Scientist: The surface our nanobody covers is a mostly helical patch, mixing acidic and hydrophobic side chains, on a PadR family transcriptional regulator from Bacillota.

The target sequence is MDGHDARKPNAPCVQGRMAKFMEPCLLLLLRGQRSHGYELMERLGDLGFEGTSSDMATLYRTLRQLEDDGMVLSEWEEGSQGPKKRVYELTEDGLILLENWALVIKENRDRLARFLVKYEQ

The starting nanobody, numbered sequentially rather than by an antibody scheme, is DVQLVESGGGLVHPGGSLRLSCAASGRNLRAFVLGWFRQAPGKDREFVAAIRGSRDSTYYADSVQGRFTISRDNDKNSVYLQMNSLKPEDTAVYYCAASLTSDGYSSSSEYLYWGRGTQVTVSS

Predicted structure:
């Protein structure tokens, strides 16, 4: 990753610290797979998130907002050990939202690519 | 590609009513946050109302609370703004907008798609 491009606005998945950026990543990870919140944070590591207390707080706030909007469902699941954990899954509306995020991300990727072509000339 | 087209603007006397419509094409807006903004000449664009989520949660600027009602029809891929008890201060170009995230629903910078606007004039 080029550090000089870290300031690109609205570039989902570029920096992993923007709350809006985490949302499409969470939707992607939940496609076809139910997951607990802490598992989602671990999997976000592949997308650049560090798992800090700030990232964890953002993750749970984002999941709650998505659930309030009907994009995600959750339920309590009792494990064999330890406290109950919430399991999250994507709704049909959540899949539609993810598909729209993918289109926006593709448009942003193409814009960034055009910038780099000009810069490298 | 998403296109938003507003309609229903016009001239109305103080105390009157208008209903704005915004038809979307290109994509199903069911999962989007849909909002109305307005801009009077010489002023910044300001938030009017938003509707979000599968449960149609609604939000309003203080200046329009109780007078304006936002709603949507997913089958027609459209959002509406019913404006009652109109005042001269409501005179503006009204814009329909769509966002992927409900966080910051009152901030114009969070909206990705915008219509071209429809003029509303409230005058004696």
């Amino acid at each position: 990753m080029d550090g000089h491009d870290a300031r690109k606005p609205n570039a989902p998945c570029v920096q992993g610290r923007m709350a809006k950026f985490m949302e499409p990543c969470l939707l992607l990870l939940l496609r076809g797979q139910r997951s607990h919140g802490y598992e989602l944070m671990e999997r976000l590591g592949d997308l650049g998130f560090e798992g800090t207390s700030s990232d964890m707080a953002t993750l749970y706030r984002t999941l709650r907002q998505l659930e309030d909007d009907g994009m995600v469902l959750s339920e309590w699941e009792e494990g064999s050990q330890g406290p109950k954990k919430r399991v999250y899954e994507l709704t049909e509306d959540g899949l539609i939202l993810l598909e729209n995020w993918a289109l926006v991300i593709k448009e942003n990727r193409d814009r960034l690519a055009r910038f780099l072509v000009k810069y490298e000339q | 590609d998403v296109q938003l087209v507003e309609s229903g603007g016009g001239l109305v006397h103080p105390g009157g009513s208008l209903r704005l419509s915004c038809a979307a094409s290109g994509r199903n807006l069911r999962a989007f946050v849909l909002g109305w903004f307005r801009q009077a000449p010489g002023k910044d664009r300001e938030f009017v109302a938003a509707i979000r989520g599968s449960r149609d949660s609604t939000y309003y600027a203080d200046s329009v609370q109780g007078r304006f009602t936002i709603s949507r029809d997913n089958d027609k891929n459209s959002v509406y703004l019913q404006m009652n008890s109109l005042k001269p201060e409501d005179t503006a170009v009204y814009y329909c907008a769509a966002s992927l995230t409900s966080d910051g629903y009152s901030s114009s910078s969070e909206y990705l798609y915008w219509g071209r606007g429809t003029q509303v004039t409230v005058s004696s």

Colleague: Every structure here is predicted, and every binding outcome is computed from the modelled interface rather than measured. Each round is compared with the baseline, the best design so far.

Scientist: What happens with the binder mutations Arg30→Asn in CDR1 and Thr101→Val in CDR3?

Colleague: Predicted affinity falls. Arg30 forms a salt bridge with target Asp93, and Thr101 hydrogen-bonds to target Glu23. Losing the charge or the hydroxyl could matter, but the variant has no reliable pose to check.

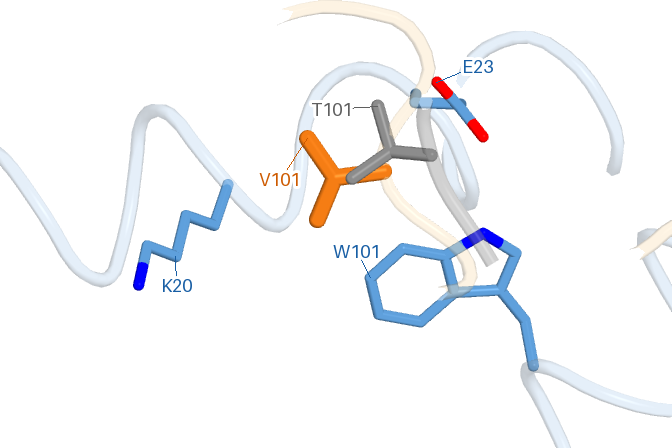
Thr101→Val near target Lys20, Glu23 and Trp101, with the old side chain gray, the new one orange and target residues blue. Here and below, any dashes link polar atoms that lie close in one sampled model; some don't hold up in repeat predictions, and the text doesn't count them.

Scientist: And Arg55→Ser in CDR2 with Tyr113→Met in CDR3?

Colleague: Computed binding goes down sharply. Arg55 only grazes target Asp68 and Asp69, and Tyr113 target Val104. The variant cannot be placed confidently, and those light contacts don't explain the drop.

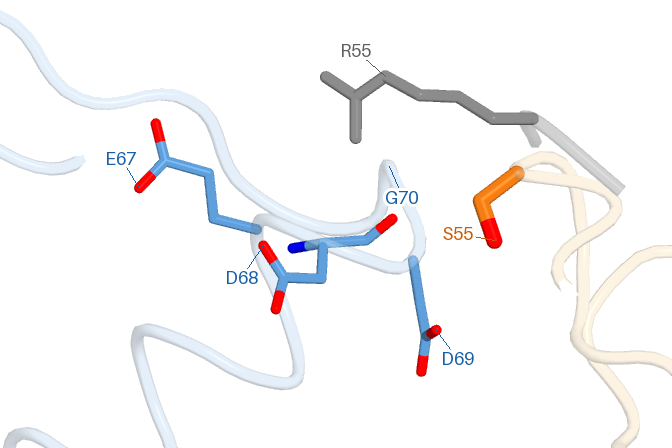
Arg55→Ser beside target Asp68 and Asp69.

Scientist: What about Arg30→His and Ala31→Gly in CDR1?

Colleague: They are predicted to destabilize the complex. His30 touches target Ile96 but replaces the Asp93 salt bridge with a hydrogen bond. Gly31 loses most of alanine's packing against target Ile96 and Leu97, and binder Thr101 and Ser102 lose hydrogen bonds.

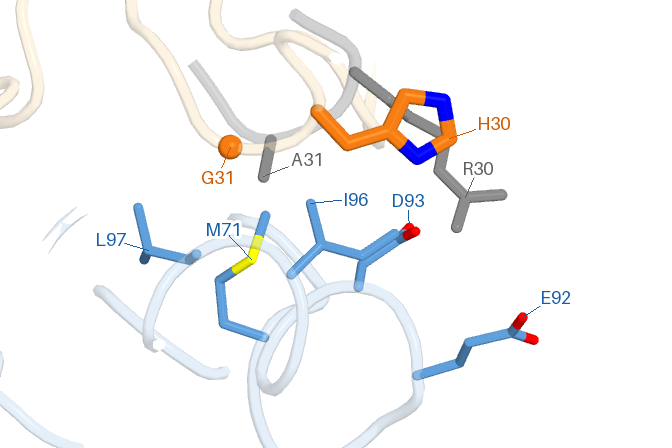
Arg30→His and Ala31→Gly with target Asp93, Ile96 and Leu97.

Scientist: How do Gly53→His and Arg55→Gln in CDR2 fare?

Colleague: Predicted affinity is lower. His53 rests against target Asp69 and Met71, while Gln55 makes no lasting contact. The pose shifts and binder Ser54 loses its hydrogen bonds to target Asp69 and Asp93, perhaps because the loop must accommodate a ring.

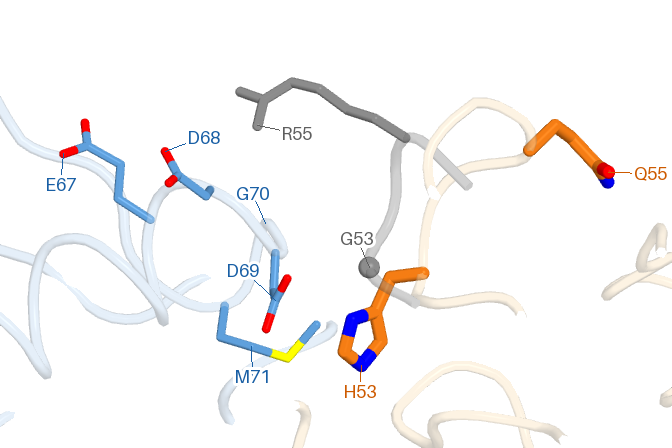
Gly53→His and Arg55→Gln near target Asp68, Asp69 and Met71.

Scientist: And Asp103→Tyr with Glu110→Asp in CDR3?

Colleague: Computed binding is essentially unchanged, so the baseline stays. Salt bridges to target Arg61 and Lys20 disappear, but Tyr103 packs against and hydrogen-bonds to target Thr62, which may compensate.

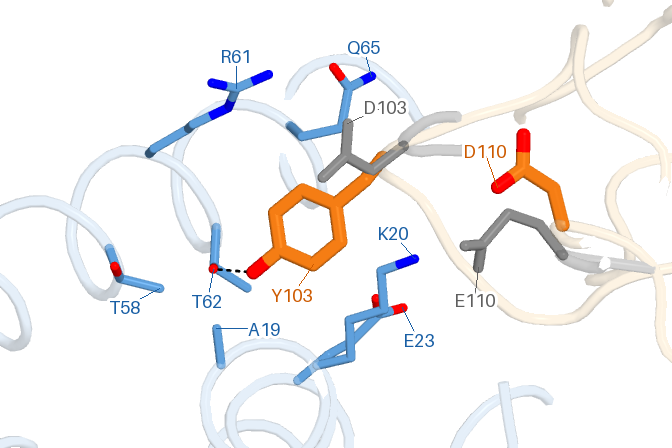
Asp103→Tyr and Glu110→Asp with target Lys20, Arg61 and Thr62.

Scientist: What do Leu100→Pro and Ser102→Thr do in that loop?

Colleague: The calculation disfavors them. Leu100 nestles among target Leu97, Asn100, Trp101 and Val104, while Ser102 hydrogen-bonds to target Asp69. Proline may fill that patch poorly or distort the loop, though the new pose is uncertain.

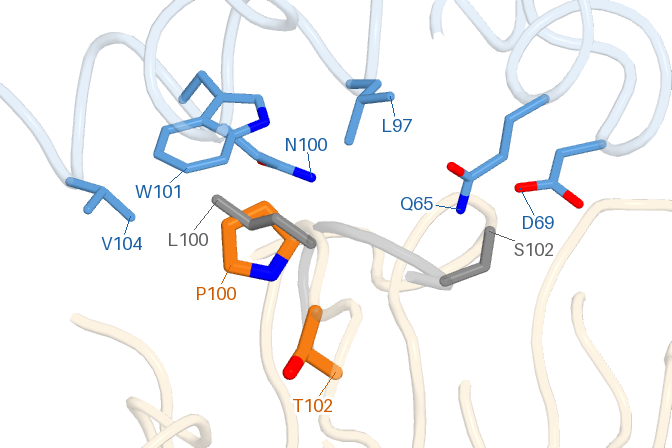
Leu100→Pro and Ser102→Thr with target Asp69, Leu97, Trp101 and Val104.

Scientist: And Gly53→Asn in CDR2 with Leu100→Tyr?

Colleague: Predicted affinity falls steeply, and no dependable pose emerges. Tyrosine may be too bulky for leucine's place, or asparagine may crowd target Asp69, which Gly53 just brushes.

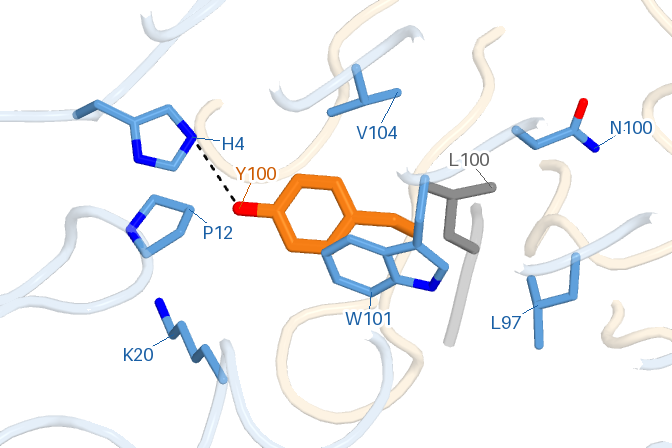
Leu100→Tyr among target Leu97, Asn100, Trp101 and Val104.

Scientist: What of a round combining Gly53→Phe, Leu100→Met, Thr101→Ser and Ser102→Leu?

Colleague: It is strongly disfavored by the calculation. Leu102 cannot make serine's hydrogen bond to target Asp69, and methionine lacks leucine's branched shape. Without a trustworthy pose or separate variants, no single mutation takes the blame.

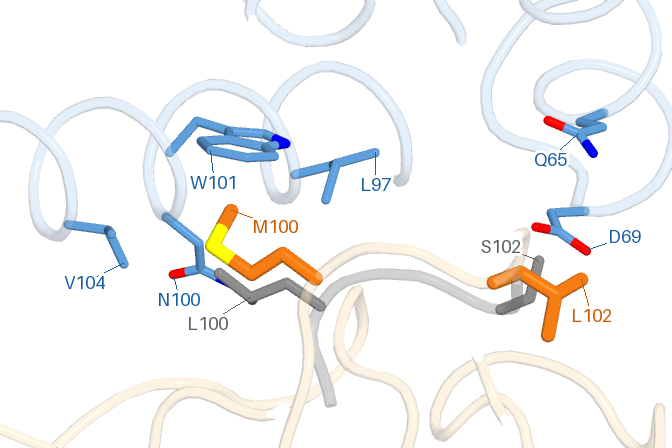
Leu100→Met and Ser102→Leu near target Asp69, Leu97 and Trp101.

Scientist: How about Arg27→Lys in CDR1 with Gly53→Pro?

Colleague: Computed binding goes down. Lys27 still touches target Leu103 but loses arginine's hydrogen bond to Asn100 and salt bridge to Glu107, so charge alone doesn't preserve them. Pro53 meets target Asp69 and Met71, while neighboring binder Ser54 loses hydrogen bonds.

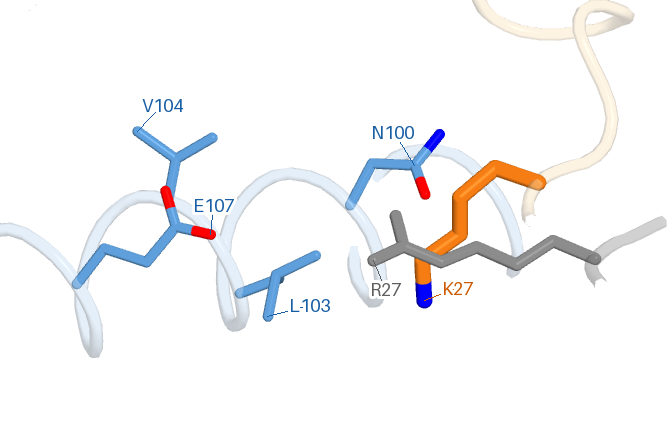
Arg27→Lys with target Asn100, Leu103 and Glu107.

Scientist: And Ser57→Arg in CDR2 with Ser109→Glu in CDR3?

Colleague: Predicted affinity rises, and this becomes the baseline. Neither serine contacts the target steadily, nor does Glu109, but Arg57 lies against target Asp68 and forms a salt bridge with Asp69. A long, positive side chain plausibly suits this acidic spot, although the mutations aren't tested separately.

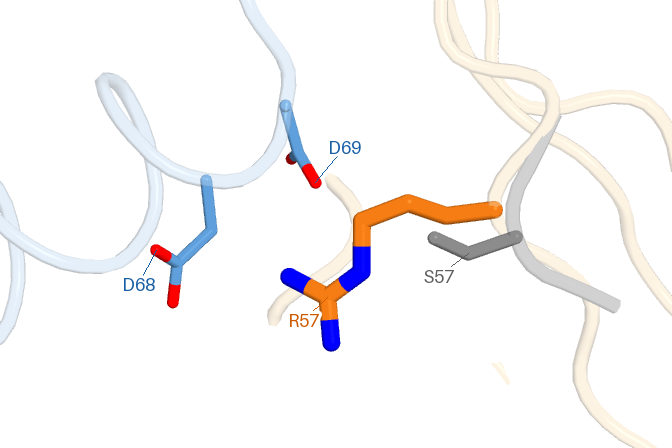
Ser57→Arg beside target Asp68 and Asp69.

Scientist: What about Phe32→Asp, Arg52→Phe, Leu100→Phe and Ser102→Glu, across all three CDRs?

Colleague: They are predicted to destabilize the complex greatly. The pose is unreliable, but they remove the ring against target Asn100 and a charge paired with target Asp69. Glu102 might also repel that aspartate, and Phe100 might crowd leucine's site.

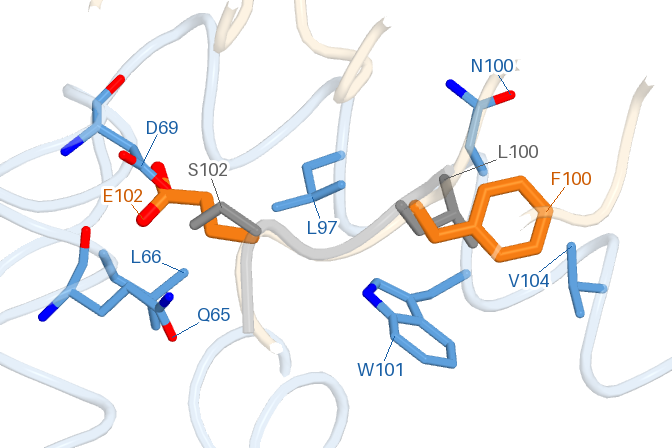
Leu100→Phe and Ser102→Glu, overlaid on the earlier design's pose, with target Gln65, Asp69 and Trp101.

Scientist: And Arg30→Lys, Phe32→Val, Ser54→Asp and Thr101→Arg?

Colleague: Predicted affinity is lower. Lys30 keeps the salt bridge to target Asp93, Val32 still touches target Asn100, and Arg101 exchanges target Glu23 for Lys20 and Trp101. Asp54, however, puts a negative charge beside target Asp93, where serine offers a hydrogen bond. That repulsion may outweigh the new contacts.

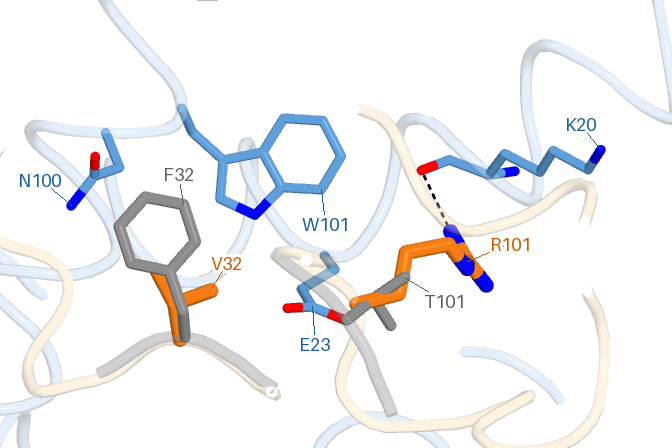
Thr101→Arg and Phe32→Val with target Lys20, Glu23, Asn100 and Trp101.

Scientist: How do Ala31→Ile and Phe32→Tyr in CDR1 fare?

Colleague: They are predicted to stabilize the complex, and both join the baseline. Ile31 keeps alanine's contacts with target Met71, Ile96 and Leu97 and also reaches Asp93 and Asn100. Tyr32 adds a hydrogen bond to target Asn100, and binder Tyr113 gains one to target Glu107. Fuller packing and added polar contacts may both contribute.

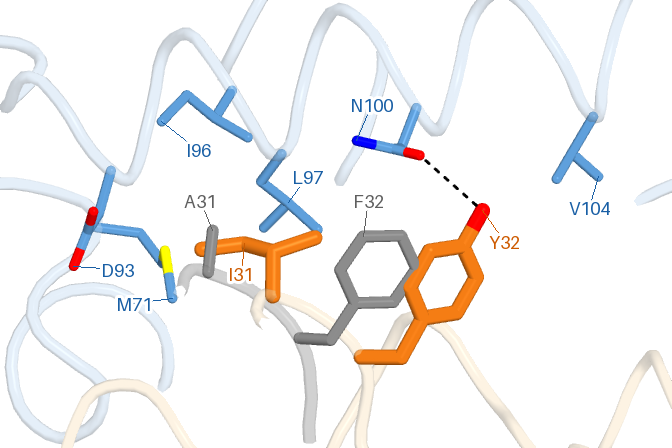
Ala31→Ile and Phe32→Tyr with target Met71, Ile96, Leu97 and Asn100.

Scientist: What about Arg27→Thr in CDR1 and Arg55→His in CDR2?

Colleague: Predicted affinity falls. Thr27 loses target Leu103 and Glu107, probably for lack of reach, and His55 keeps target Asp69 but loses Gly70. The hydrogen bond from binder Tyr113 also disappears.

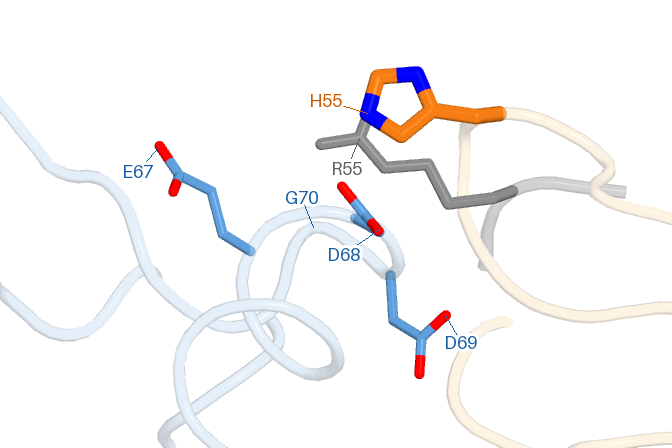
Arg55→His near target Asp69 and Gly70.

Scientist: And Leu34→Met in CDR1, Arg52→Lys and Ser54→Gly in CDR2, and Leu112→Val in CDR3?

Colleague: Computed binding goes up, and all four are kept. Lys52 retains the salt bridge to target Asp69 and packs there instead of against Met71. Gly54 gives up a hydrogen bond to that aspartate's backbone, Val112 still touches target Val104, and position 34 stays out of contact. Binder Arg55 gains a hydrogen bond to the backbone of target Asp68, while Ser102 leaves target Asp69 for Glu23, replacing binder Thr101 there. The loops may settle more comfortably, but no mutation can be singled out.

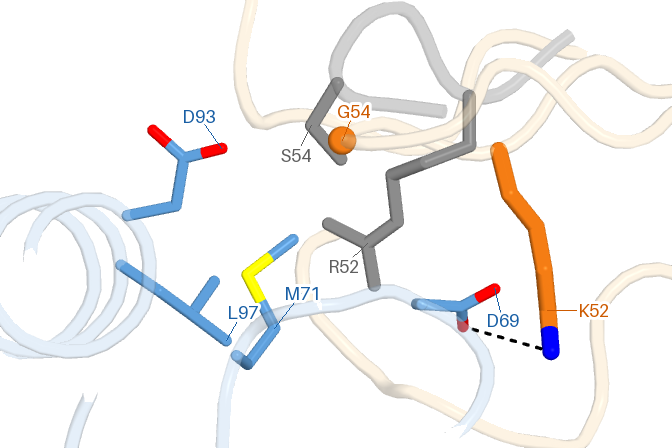
Arg52→Lys and Ser54→Gly with target Asp69, Met71 and Asp93.

Scientist: Which design is best overall?

Colleague: That one, with predicted affinity far higher than the start's and a confidently modelled interface. It carries Ala31→Ile, Phe32→Tyr, Leu34→Met, Arg52→Lys, Ser54→Gly, Ser57→Arg, Ser109→Glu and Leu112→Val.

Its sequence is DVQLVESGGGLVHPGGSLRLSCAASGRNLRIYVMGWFRQAPGKDREFVAAIKGGRDRTYYADSVQGRFTISRDNDKNSVYLQMNSLKPEDTAVYYCAASLTSDGYSSSEEYVYWGRGTQVTVSS

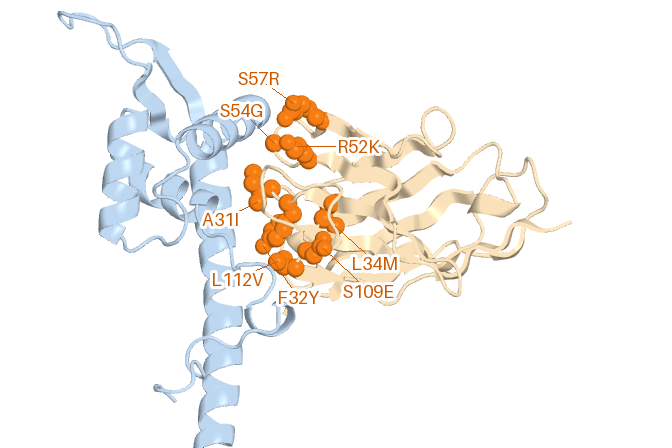
The final complex, with the target pale blue, the binder pale orange and side chains that differ from the start as orange spheres.

Scientist: So what does this target want from a binder?

Colleague: The predictions favor hydrophobic packing bordered by positive charges. Binder Ile31 and Leu100 cover the target helix bearing Ile96, Leu97, Trp101 and Val104, helped by Val112 and Tyr113, while Tyr32 offers target Asn100 a ring and a hydrogen bond. Basic binder residues meet the target's acids: Arg27 with Glu107, Arg30 with Asp93, and Lys52 and Arg57 with Asp69, with Arg55 alongside. In CDR3, small, polar Ser102 suits target Glu23, and Asp103 pairs with target Arg61, though that bridge appears replaceable.

The calculation disfavors variants that replace Leu100, enlarge Gly53 or Ser102, remove Arg27 or Arg55, or put acids beside target Asp69 or Asp93. Because those mutations all come in combinations, each warning remains an inference.